Reading a basic, tyrosine-studded surface: worked variants of a two-helix minibinder

How should a small protein hold a surface crowded with positive charge, yet broken up by patches of tyrosine, methionine and glycine? Acids can answer the lysines and arginines, but the less polar patches ask for something else, and each binder position has to suit its own neighbors. The target is a BadM/Rrf2-family transcriptional regulator from Paenibacillus aquistagni; the binder is a 69-residue minibinder. The structures here are computed models, and the changes in binding are a model's predictions, not observations.

Target sequence: MQLQITTDYAVRIMRYLLQHKHQLSTAKDMSVELGITYQYFMKVIRRLRKAKLVQSVQGCDGGYRAHPDAAHVTLYQIVEVMEGPLRINRCLEDDCFCNLNATATCDVRRIFAGLQKDLIAKLDAIRIADIGS
Starting binder sequence: ALTKKEIKEIIKLLIIIIIFINKVLNIIDFGLEILNDDDNDEDDEYELQQAISDKIEDFEEEKKRIMSQ

Here is the predicted structure of the unmutated complex.
């Protein structure tokens, strides 16, 4: 499993906004500060805004801030916004193995399902606001 | 026949055109992100306008640098 680079960018953006929650930050300033190309920045911050993790404020003094309801946002919530529901294994064909001789295949699937659940729980225990404190 | 100096000026103009096209393609790419989404709002239009303005500013700065070479 390999997370997209845009997921890393989303974590950087959310951490930055949660550290600067009393001010508005522009796309141009944040993209420079965080080392993110403007193109990727605009796409990522839009996804975060649509997920209600970020607010935009229009106007000449406008910018972005963390959504008030995002103060406790977890690392898993960011991963889910950017990647969708986390799945370790996509290549097992349940119907094919279940029909032929499914005992070992069911056990392997159960192991991966347990690992996935544990990984999700570990990621969901990490609050973005607590990273680097 | 074109002089060496005239060829250099033509090359500068071609580079500027390529930079402009790349800025437009970036704006189109972001605009397509918005258009492919069924859940559009007024902030989407504002953000697209802001991206256009920022890219125009970036283009003008790059153009000035190339013209001064």
């Amino acid at each position: 499993m390999q997370l997209q680079i845009t997921t890393d960018y989303a974590v950087r953006i959310m951490r930055y906004l949660l550290q600067h929650k009393h001010q508005l930050s522009t796309a141009k300033d944040m993209s420079v500060e965080l080392g993110i190309t403007y193109q990727y920045f605009m796409k990522v911050i839009r996804r975060l805004r649509k997920a209600k993790l970020v607010q935009s404020v229009q106007g000449c003094d406008g910018g972005y801030r963390a959504h008030p309801d995002a103060a406790h946002v977890t690392l898993y919530q960011i991963v889910e916004v950017m990647e969708g529901p986390l799945r370790i294994n996509r290549c097992l064909e349940d119907d094919c193995f279940c029909n032929l001789n499914a005992t070992a295949t069911c056990d392997v699937r159960r192991i991966f399902a347990g690992l996935q659940k544990d990984l999700i729980a570990k990621l969901d225990a990490i609050r973005i606001a607590d990273i680097g404190s | 026949a074109l002089t060496k100096k005239e060829i250099k000026e033509i090359i500068k103009l071609l580079i500027i055109i390529i930079i402009f096209i790349n800025k437009v393609l970036n704006i189109i790419d972001f605009g397509l992100e918005i258009l492919n989404d069924d859940d559009n709002d007024e902030d989407d239009e504002y953000e697209l306008q802001q991206a256009i303005s920022d890219k125009i500013e970036d283009f003008e700065e790059e153009k000035k640098r190339i013209m001064s070479q």

On the target, K28, K43, R46, R49 and K50 supply the positive charge. Y38, Q39 and M42 lie among them on helices, while S56, V57, Y64 and the loop residues Q58, G59 and G62 form a more neutral edge beside G63. The binder meets this surface with helix 1, a connecting loop and helix 2. In the starting design, D37 and D41 in the loop and D43 and D44 on helix 2 all pair with target arginines or lysines. This design is the first baseline.

1. Q: How should the I19K, E47M, A51S variant be ranked against the baseline in binding the target? On helix 1, I19 has no steady target contact. On helix 2, E47 lies against target M42, R49 and Y64, with a salt bridge to R49 and a hydrogen bond to Y64, while A51 only grazes Y38.

A: Above the baseline, by prediction, so all three changes carry forward. M47 gives up the charge pairing but now covers M42, I45, R46, R49 and Y64. S51 makes only slight contact with Y38 and M42, K19 makes none, and binder D39 gains a salt bridge to K50. A flexible, non-polar side chain probably suits this mixed patch, though the three changes are not separated here.

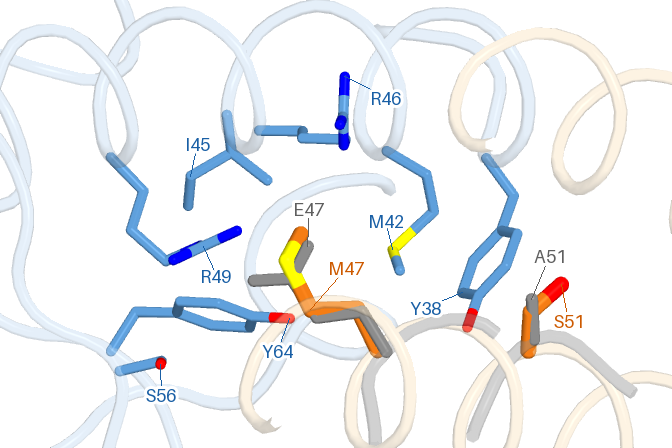
Close-up of E47M and A51S near target residues Y38, M42, I45, R46, R49, S56 and Y64, with the old side chains gray, the new ones orange and the target's residues blue. Throughout, dashed lines are the polar contacts of just the one model drawn; the discussion ignores those that don't recur across predictions.

2. Q: Describe how the M47S variant binds the target compared with the baseline. M47, on helix 2, rests against target M42, I45, R46, R49 and Y64.

A: It is predicted to bind more weakly, and M47 stays. S47 only brushes M42 and Y64. Binder E33 gains a salt bridge to K43, while D39 loses its own to K50. This is a single change, so the likely reason is simple: serine is too small to cover what methionine covers.

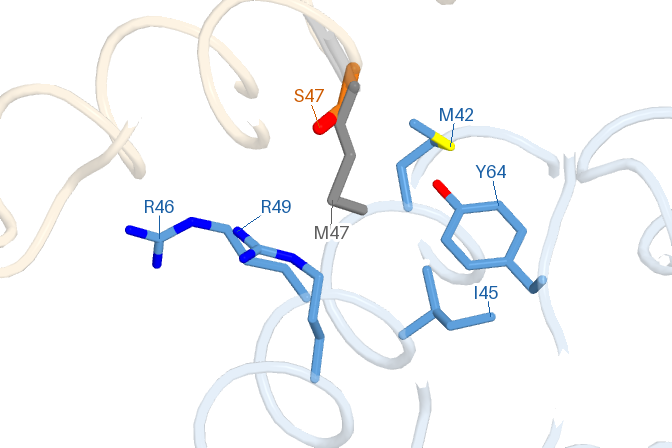
Close-up of M47S near target residues M42, I45, R46, R49 and Y64.

3. Q: I would like to ask, if you don't mind, whether Y46W is bad news for the binding of the binder. Y46, near the start of helix 2, sits against target Q58.

A: No, the prediction makes it good news, and W46 joins the baseline. W46 spreads over S56, V57, Q58, G62, G63 and Y64, and its side chain hydrogen-bonds to the backbone of G59. The D39 salt bridge to K50 and the contact between M47 and I45 are lost. The larger aromatic surface probably outweighs those losses.

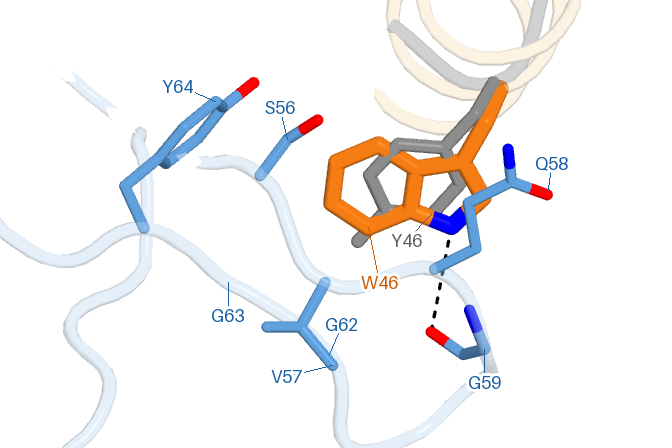
Close-up of Y46W near target residues S56, V57, Q58, G59, G62, G63 and Y64.

4. Q: How should the E33R, E42V variant be ranked against the baseline? E33, on helix 1, lies against target K43; E42, beside the start of helix 2, makes only slight contact with Q58.

A: Below the baseline, the model predicts, and neither change is kept. R33 places a positive charge close to K43, V42 touches Q58 as lightly as before, and binder F30 loses its contact with K43. Repulsion between like charges is a plausible cause, but E42V came along and cannot be excluded.

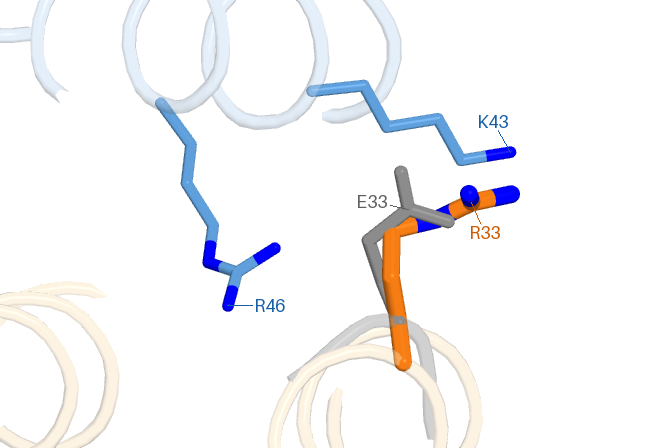
Close-up of E33R near target residues K43 and R46.

5. Q: Describe how the I34K, N40F variant binds compared with the baseline. I34, on helix 1, rests on target R46; N40, in the loop, has only marginal contact with R46 and K50.

A: It is predicted to bind far more weakly, and the baseline stands. K34 sets positive charge near R46, and F40 makes only faint contact with R46. D39 does gain a salt bridge to K50, but D29 loses its salt bridge to K43, and F30 comes away from M42 and K43. Like charges at position 34 may be to blame, though the pair is not separated.

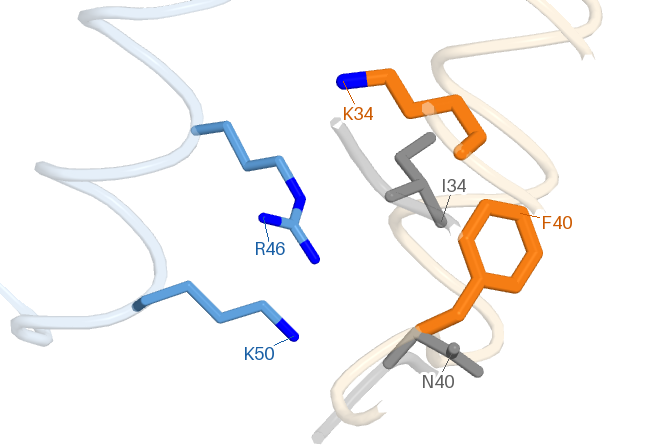
Close-up of I34K and N40F near target residues R46 and K50.

6. Q: May I ask whether E9Q is bad news for the binding of the binder? E9 is on helix 1 and has no steady contact with the target.

A: Neither good nor bad: the predicted binding is about the same, and E9 is retained. Q9 has no steady contact either. A change of charge this far from the interface probably has little to act on.

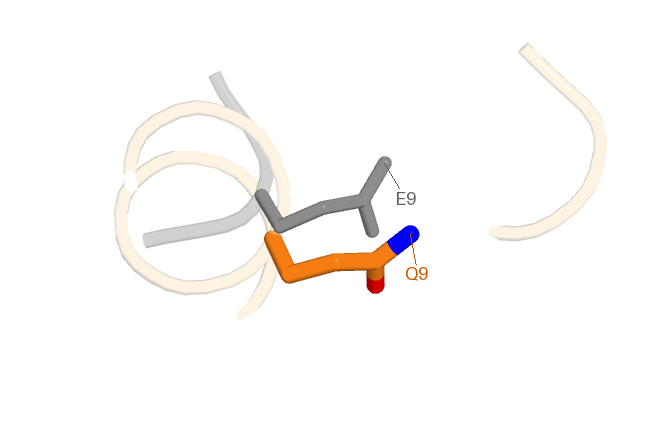
Close-up of E9Q, with no target residue close enough to be drawn.

7. Q: How should the I34D, W46L variant be ranked against the baseline? I34 covers target R46. W46 lies across S56, V57, Q58, G62, G63 and Y64 and hydrogen-bonds to the backbone of G59.

A: Far below it, by prediction, and both old residues stay. The model does not settle on a reliable bound arrangement, so no new contacts can be read. An acid near R46 might have looked attractive on charge alone. Losing non-polar surface at 34 and aromatic surface at 46 may matter more, but the shares are unknown.

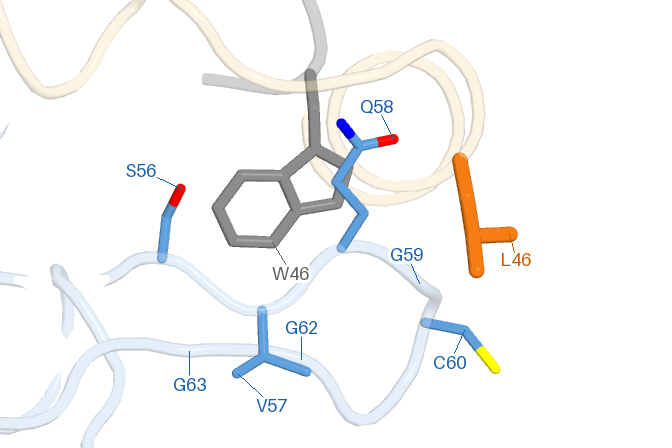
Close-up of W46L, laid onto the earlier design's pose, near target residues S56, V57, Q58, G59, C60, G62 and G63.

8. Q: Describe how the D43W, W46F variant binds compared with the baseline. D43, on helix 2, has a salt bridge to target R49 and hydrogen bonds to S56 and Q58; W46 covers the neighboring strand and glycine loop.

A: Much more weakly, according to the prediction, so D43 and W46 remain. Again no trustworthy placement emerges, and the new contacts are unknown. Tryptophan cannot replace the charge of D43, and phenylalanine is smaller than tryptophan; either loss could contribute.

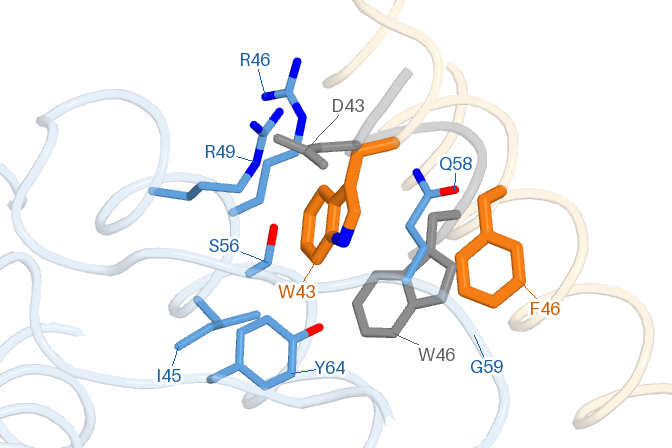
Close-up of D43W and W46F near target residues I45, R46, R49, S56, Q58, G59 and Y64.

9. Q: Would I18A, if you don't mind my asking, be bad news for binding? I18 is on helix 1, without a steady target contact.

A: Neither good nor bad; predicted binding is about level, and I18 is kept. A18 also lacks a steady contact. The trimmed side chain was not part of the interface, which probably explains the small effect.

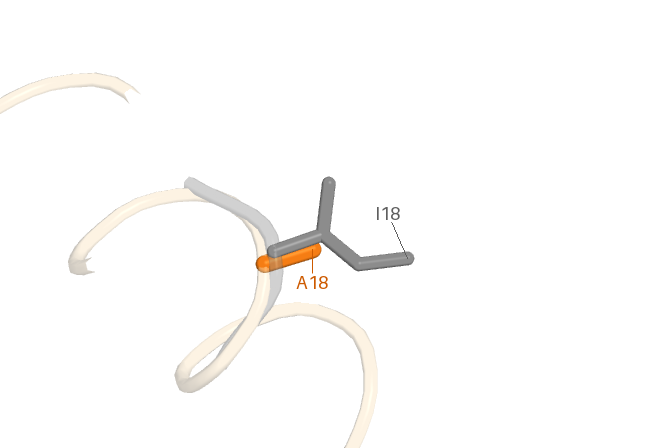
Close-up of I18A, with no target residue close enough to be drawn.

10. Q: How should the K55Q, D58W variant be ranked against the baseline? Both positions are on helix 2: K55 lies against target Y38, and D58 has a salt bridge to K28.

A: Above it, the model predicts, and both changes enter the baseline. Yet Q55 only skims Y38, and W58 has no steady target contact. The one listed gain is elsewhere, a salt bridge from binder E33 to K43. These contacts do not clearly explain the improvement, nor which change matters.

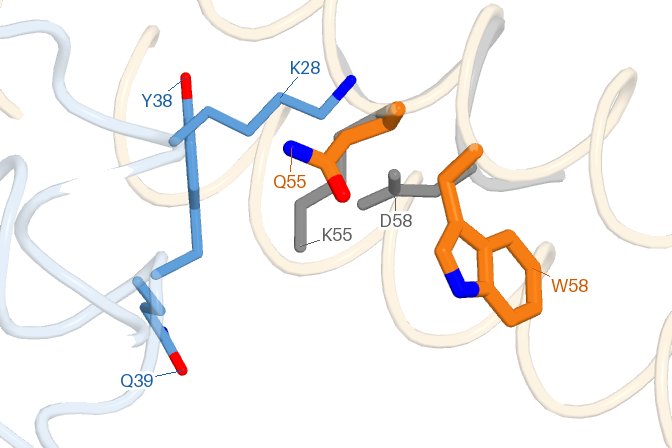
Close-up of K55Q and D58W near target residues K28, Y38 and Q39.

11. Q: Describe how the E42Q variant binds compared with the baseline. E42 has only a light contact with target Q58.

A: Just about as the baseline does, by prediction, and E42 is kept. Q42 touches Q58 just as lightly. Glutamine is close to glutamate in size, and the lost charge had no salt bridge here, so a small effect is reasonable.

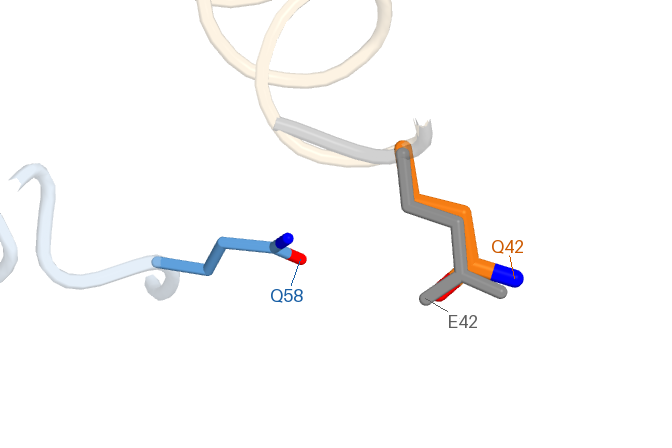
Close-up of E42Q near target residue Q58.

12. Q: Might I ask whether D43Y together with W46A is bad news for binding? D43 pairs with target R49 and hydrogen-bonds to S56 and Q58; W46 covers S56, V57, Q58, G62, G63 and Y64.

A: Yes, very bad news in the prediction, and the baseline is unchanged. Y43 still lies against R49 and Q58 but without the salt bridge, while A46 reaches only Q58. M47 also loses R49 and Y64. The loss of both charge and aromatic surface is the likely cause, in unknown proportions.

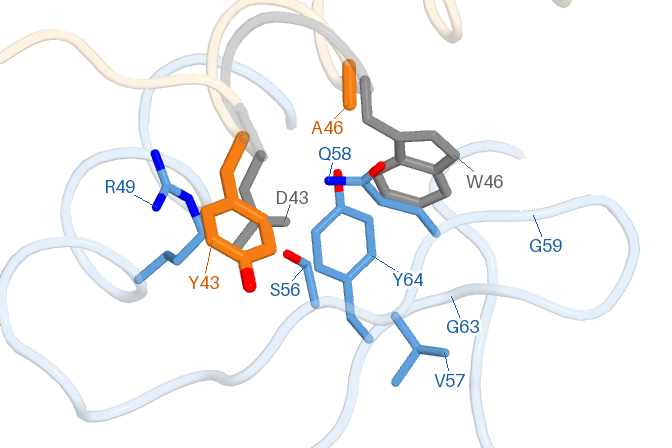
Close-up of W46A and D43Y near target residues R49, S56, V57, Q58, G59, G63 and Y64.

13. Q: How should the D29T, D44N, M47P variant be ranked against the baseline? D29, on helix 1, has a salt bridge to target K43. On helix 2, D44 has salt bridges to R46, R49 and K50, and M47 covers M42, R46, R49 and Y64.

A: Far below, by prediction, and none of the three is adopted. No dependable bound pose results, so the new contacts stay unknown. Two negative charges facing a basic surface are gone, and proline is a poor fit within a helix; any of the three changes could be responsible.

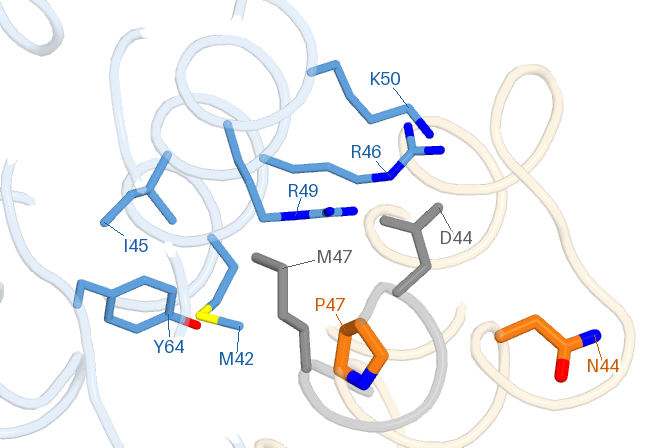
Close-up of M47P and D44N, laid onto the earlier design's pose, near target residues M42, I45, R46, R49, K50 and Y64.

14. Q: Describe how the E57K variant binds compared with the baseline. E57, on helix 2, has a salt bridge to target K28.

A: It is predicted to bind more weakly, and E57 stays. K57 has only a glancing contact with K28. W58 now rests against K28 and Y38, but E33 loses its salt bridge to K43. With one change made, swapping attraction for repulsion at K28 is the likely reason.

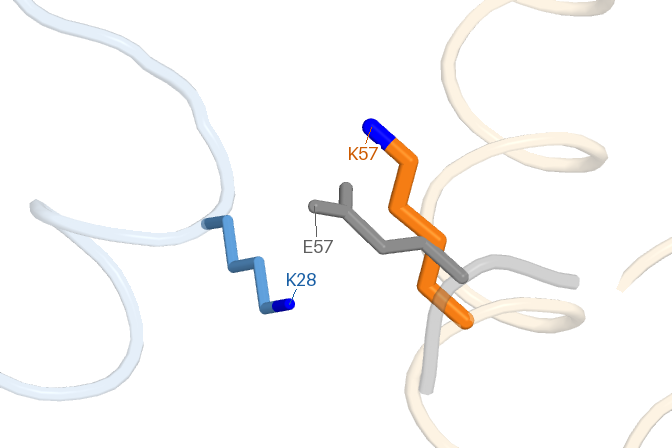
Close-up of E57K near target residue K28.

15. Q: Would F30A, E42D and Q55L together be bad news for the binding, if I may ask? F30, on helix 1, covers target M42, K43 and R46; E42 and Q55 have only slight contacts, with Q58 and Y38 respectively.

A: Yes, bad news as predicted, and the baseline holds. A30 and L55 have no steady contact, and D42 still only grazes Q58. The salt bridge from E33 to K43 and the contact between M47 and R49 also go. The loss of the large aromatic at 30 is a likely contributor, but the trio is not separated.

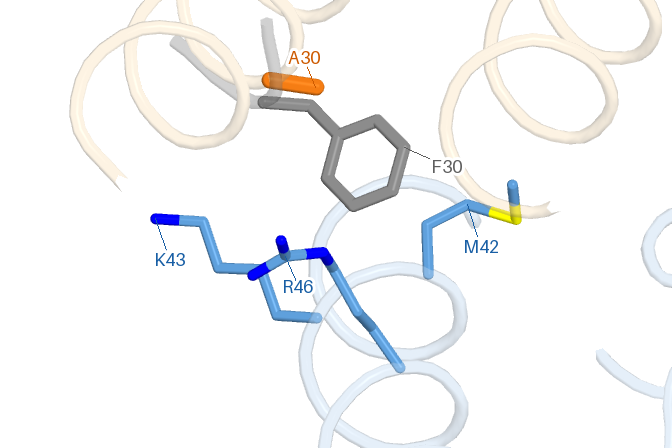
Close-up of F30A near target residues M42, K43 and R46.

16. Q: How should the D29E, D39E, D54H variant be ranked against the baseline? D29 has a salt bridge to target K43, D39 in the loop makes a hydrogen bond from its backbone to K50, and D54 on helix 2 hydrogen-bonds to Y38 and lies against it.

A: Below it, by prediction, and all three aspartates stay. E29 keeps the salt bridge and adds a hydrogen bond to Q39; E39 keeps its backbone bond. H54 lies against K28 and Y38 without the former hydrogen bond. M47 gains I45 and the Q50 backbone bonds to Y38, but D41 loses its salt bridge to K50 and D44 its packing against R46. The weakened acid pairing may matter, but no single change can be blamed.

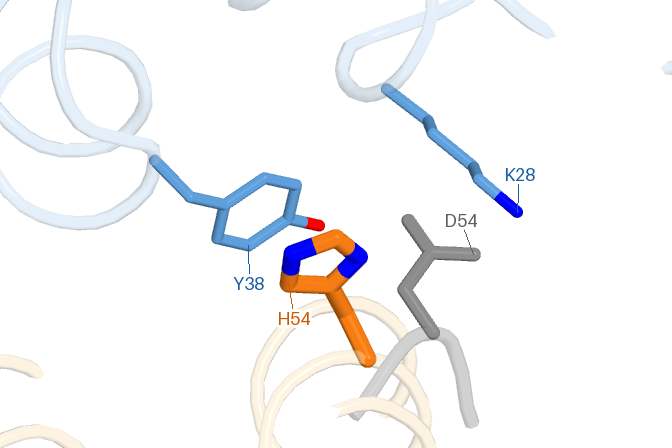
Close-up of D54H near target residues K28 and Y38.

17. Q: Describe how the E42V, D54N variant binds compared with the baseline. E42 touches target Q58 lightly; D54 hydrogen-bonds to Y38 and lies against it.

A: More weakly, the model predicts, and neither change is carried on. V42 still has slight contact with Q58, and N54 stays against Y38 but loses the hydrogen bond. New hydrogen bonds run from the Q50 backbone to Y38 and from S51 to Q39, and M47 gains I45; N26 loses its hydrogen bond to Q39, and W46 its contact with G63. The lost bond at 54 may contribute, but E42V is not ruled out.

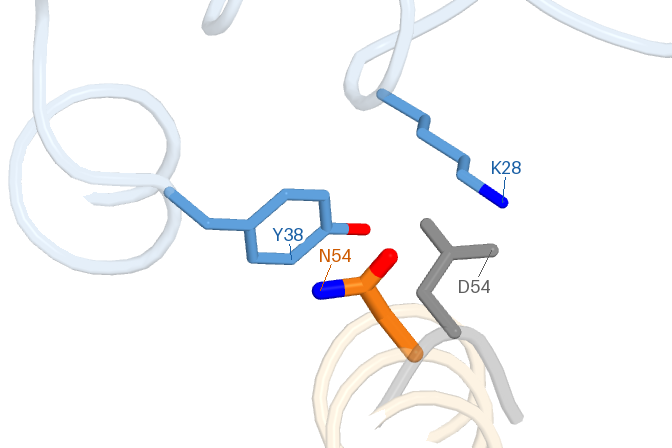
Close-up of D54N near target residues K28 and Y38.

18. Q: May I ask whether D29E, on its own, is bad news for binding? D29 has a salt bridge to target K43.

A: Yes, bad news by prediction, and D29 remains. E29 keeps that salt bridge and lies more fully against K43, while W58 gains Y38. However, E33 loses its salt bridge to K43. The charge is the same, so the extra length of glutamate is probably what disturbs the neighborhood.

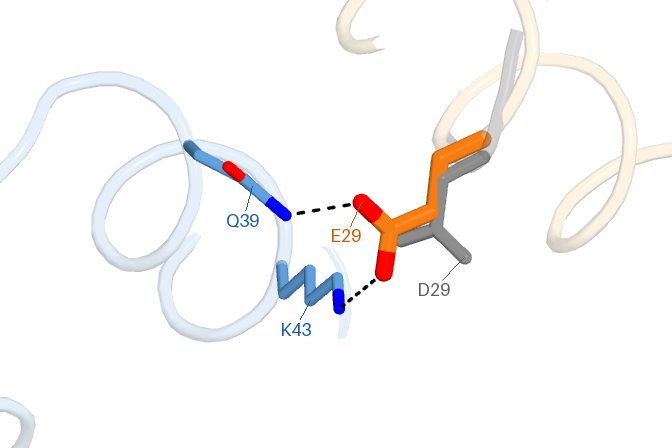
Close-up of D29E near target residues Q39 and K43.

19. Q: How should the D37W, E61Y variant be ranked against the baseline? D37, in the loop, lies against target R46 and has a salt bridge to it; E61, on helix 2, has only a slight contact with K28.

A: Below it, in the prediction, and neither change is kept. W37 just grazes R46, and Y61 has no steady contact. D39 picks up a salt bridge to R46, and D54 and W58 move against K28, but N26 loses its hydrogen bond to Q39 and E33 its salt bridge to K43. Replacing an acid beside an arginine with a neutral ring is a likely cause, though E61Y is not isolated.

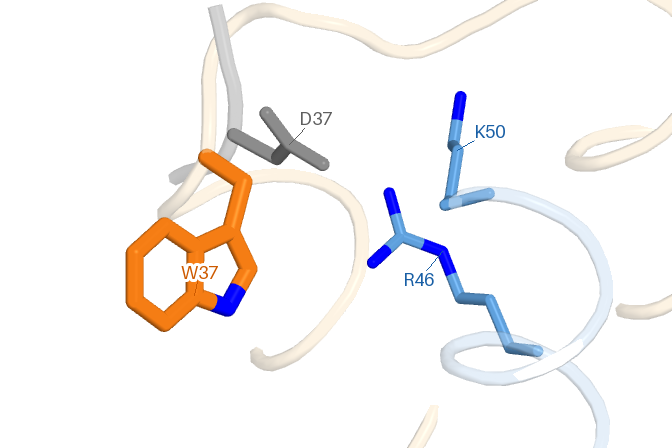
Close-up of D37W near target residues R46 and K50.

The best design is therefore the one reached with K55Q and D58W. It carries I19K, Y46W, E47M, A51S, K55Q and D58W, and is predicted to bind far better than the starting design.

Final binder sequence: ALTKKEIKEIIKLLIIIIKFINKVLNIIDFGLEILNDDDNDEDDEWMLQQSISDQIEWFEEEKKRIMSQ

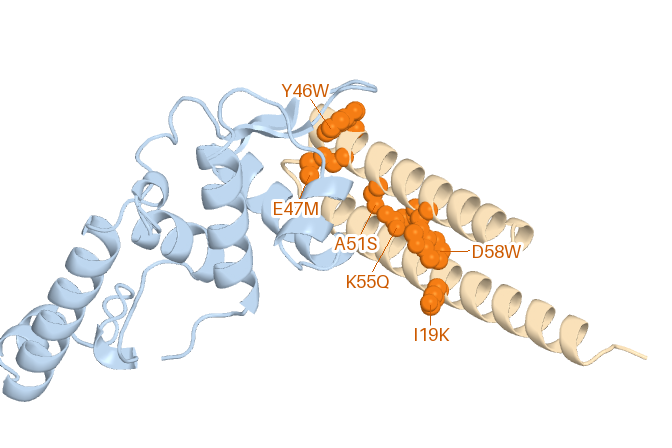
The whole final complex, with the target pale blue, the binder pale orange and the side chains that differ from the start shown as orange spheres.

What does this target want from a binder? The predictions favor acids facing its basic residues: D29 and E33 toward K43, D37 toward R46, D41, D43 and D44 toward the R46, R49 and K50 cluster, and E57 toward K28. The clearest evidence is at 57, where lysine alone is predicted to weaken binding, and at 29, where even glutamate does. Charge is thus not the whole story; length counts too. Support for 33, 37, 43 and 44 comes from combined changes and is less certain, and D41 was never varied.

Between the acids, the predictions favor less polar side chains. Tryptophan at 46 beats tyrosine in a clean comparison, and leucine, phenylalanine and alanine there all appear in much weaker variants, each with a second change. Methionine at 47 beats serine cleanly. F30 and I34 seem worth keeping, and D54 seems useful for its hydrogen bond to Y38, but those variants also mixed changes.

What the predictions advise against is positive charge near K28, K43 or R46, and small side chains where 46 and 47 cover the target. Positions 9 and 18, away from the interface, look tolerant of the changes tried, as does E42 to glutamine. The gain from K55Q with D58W is best reused as a pair, since its cause remains open.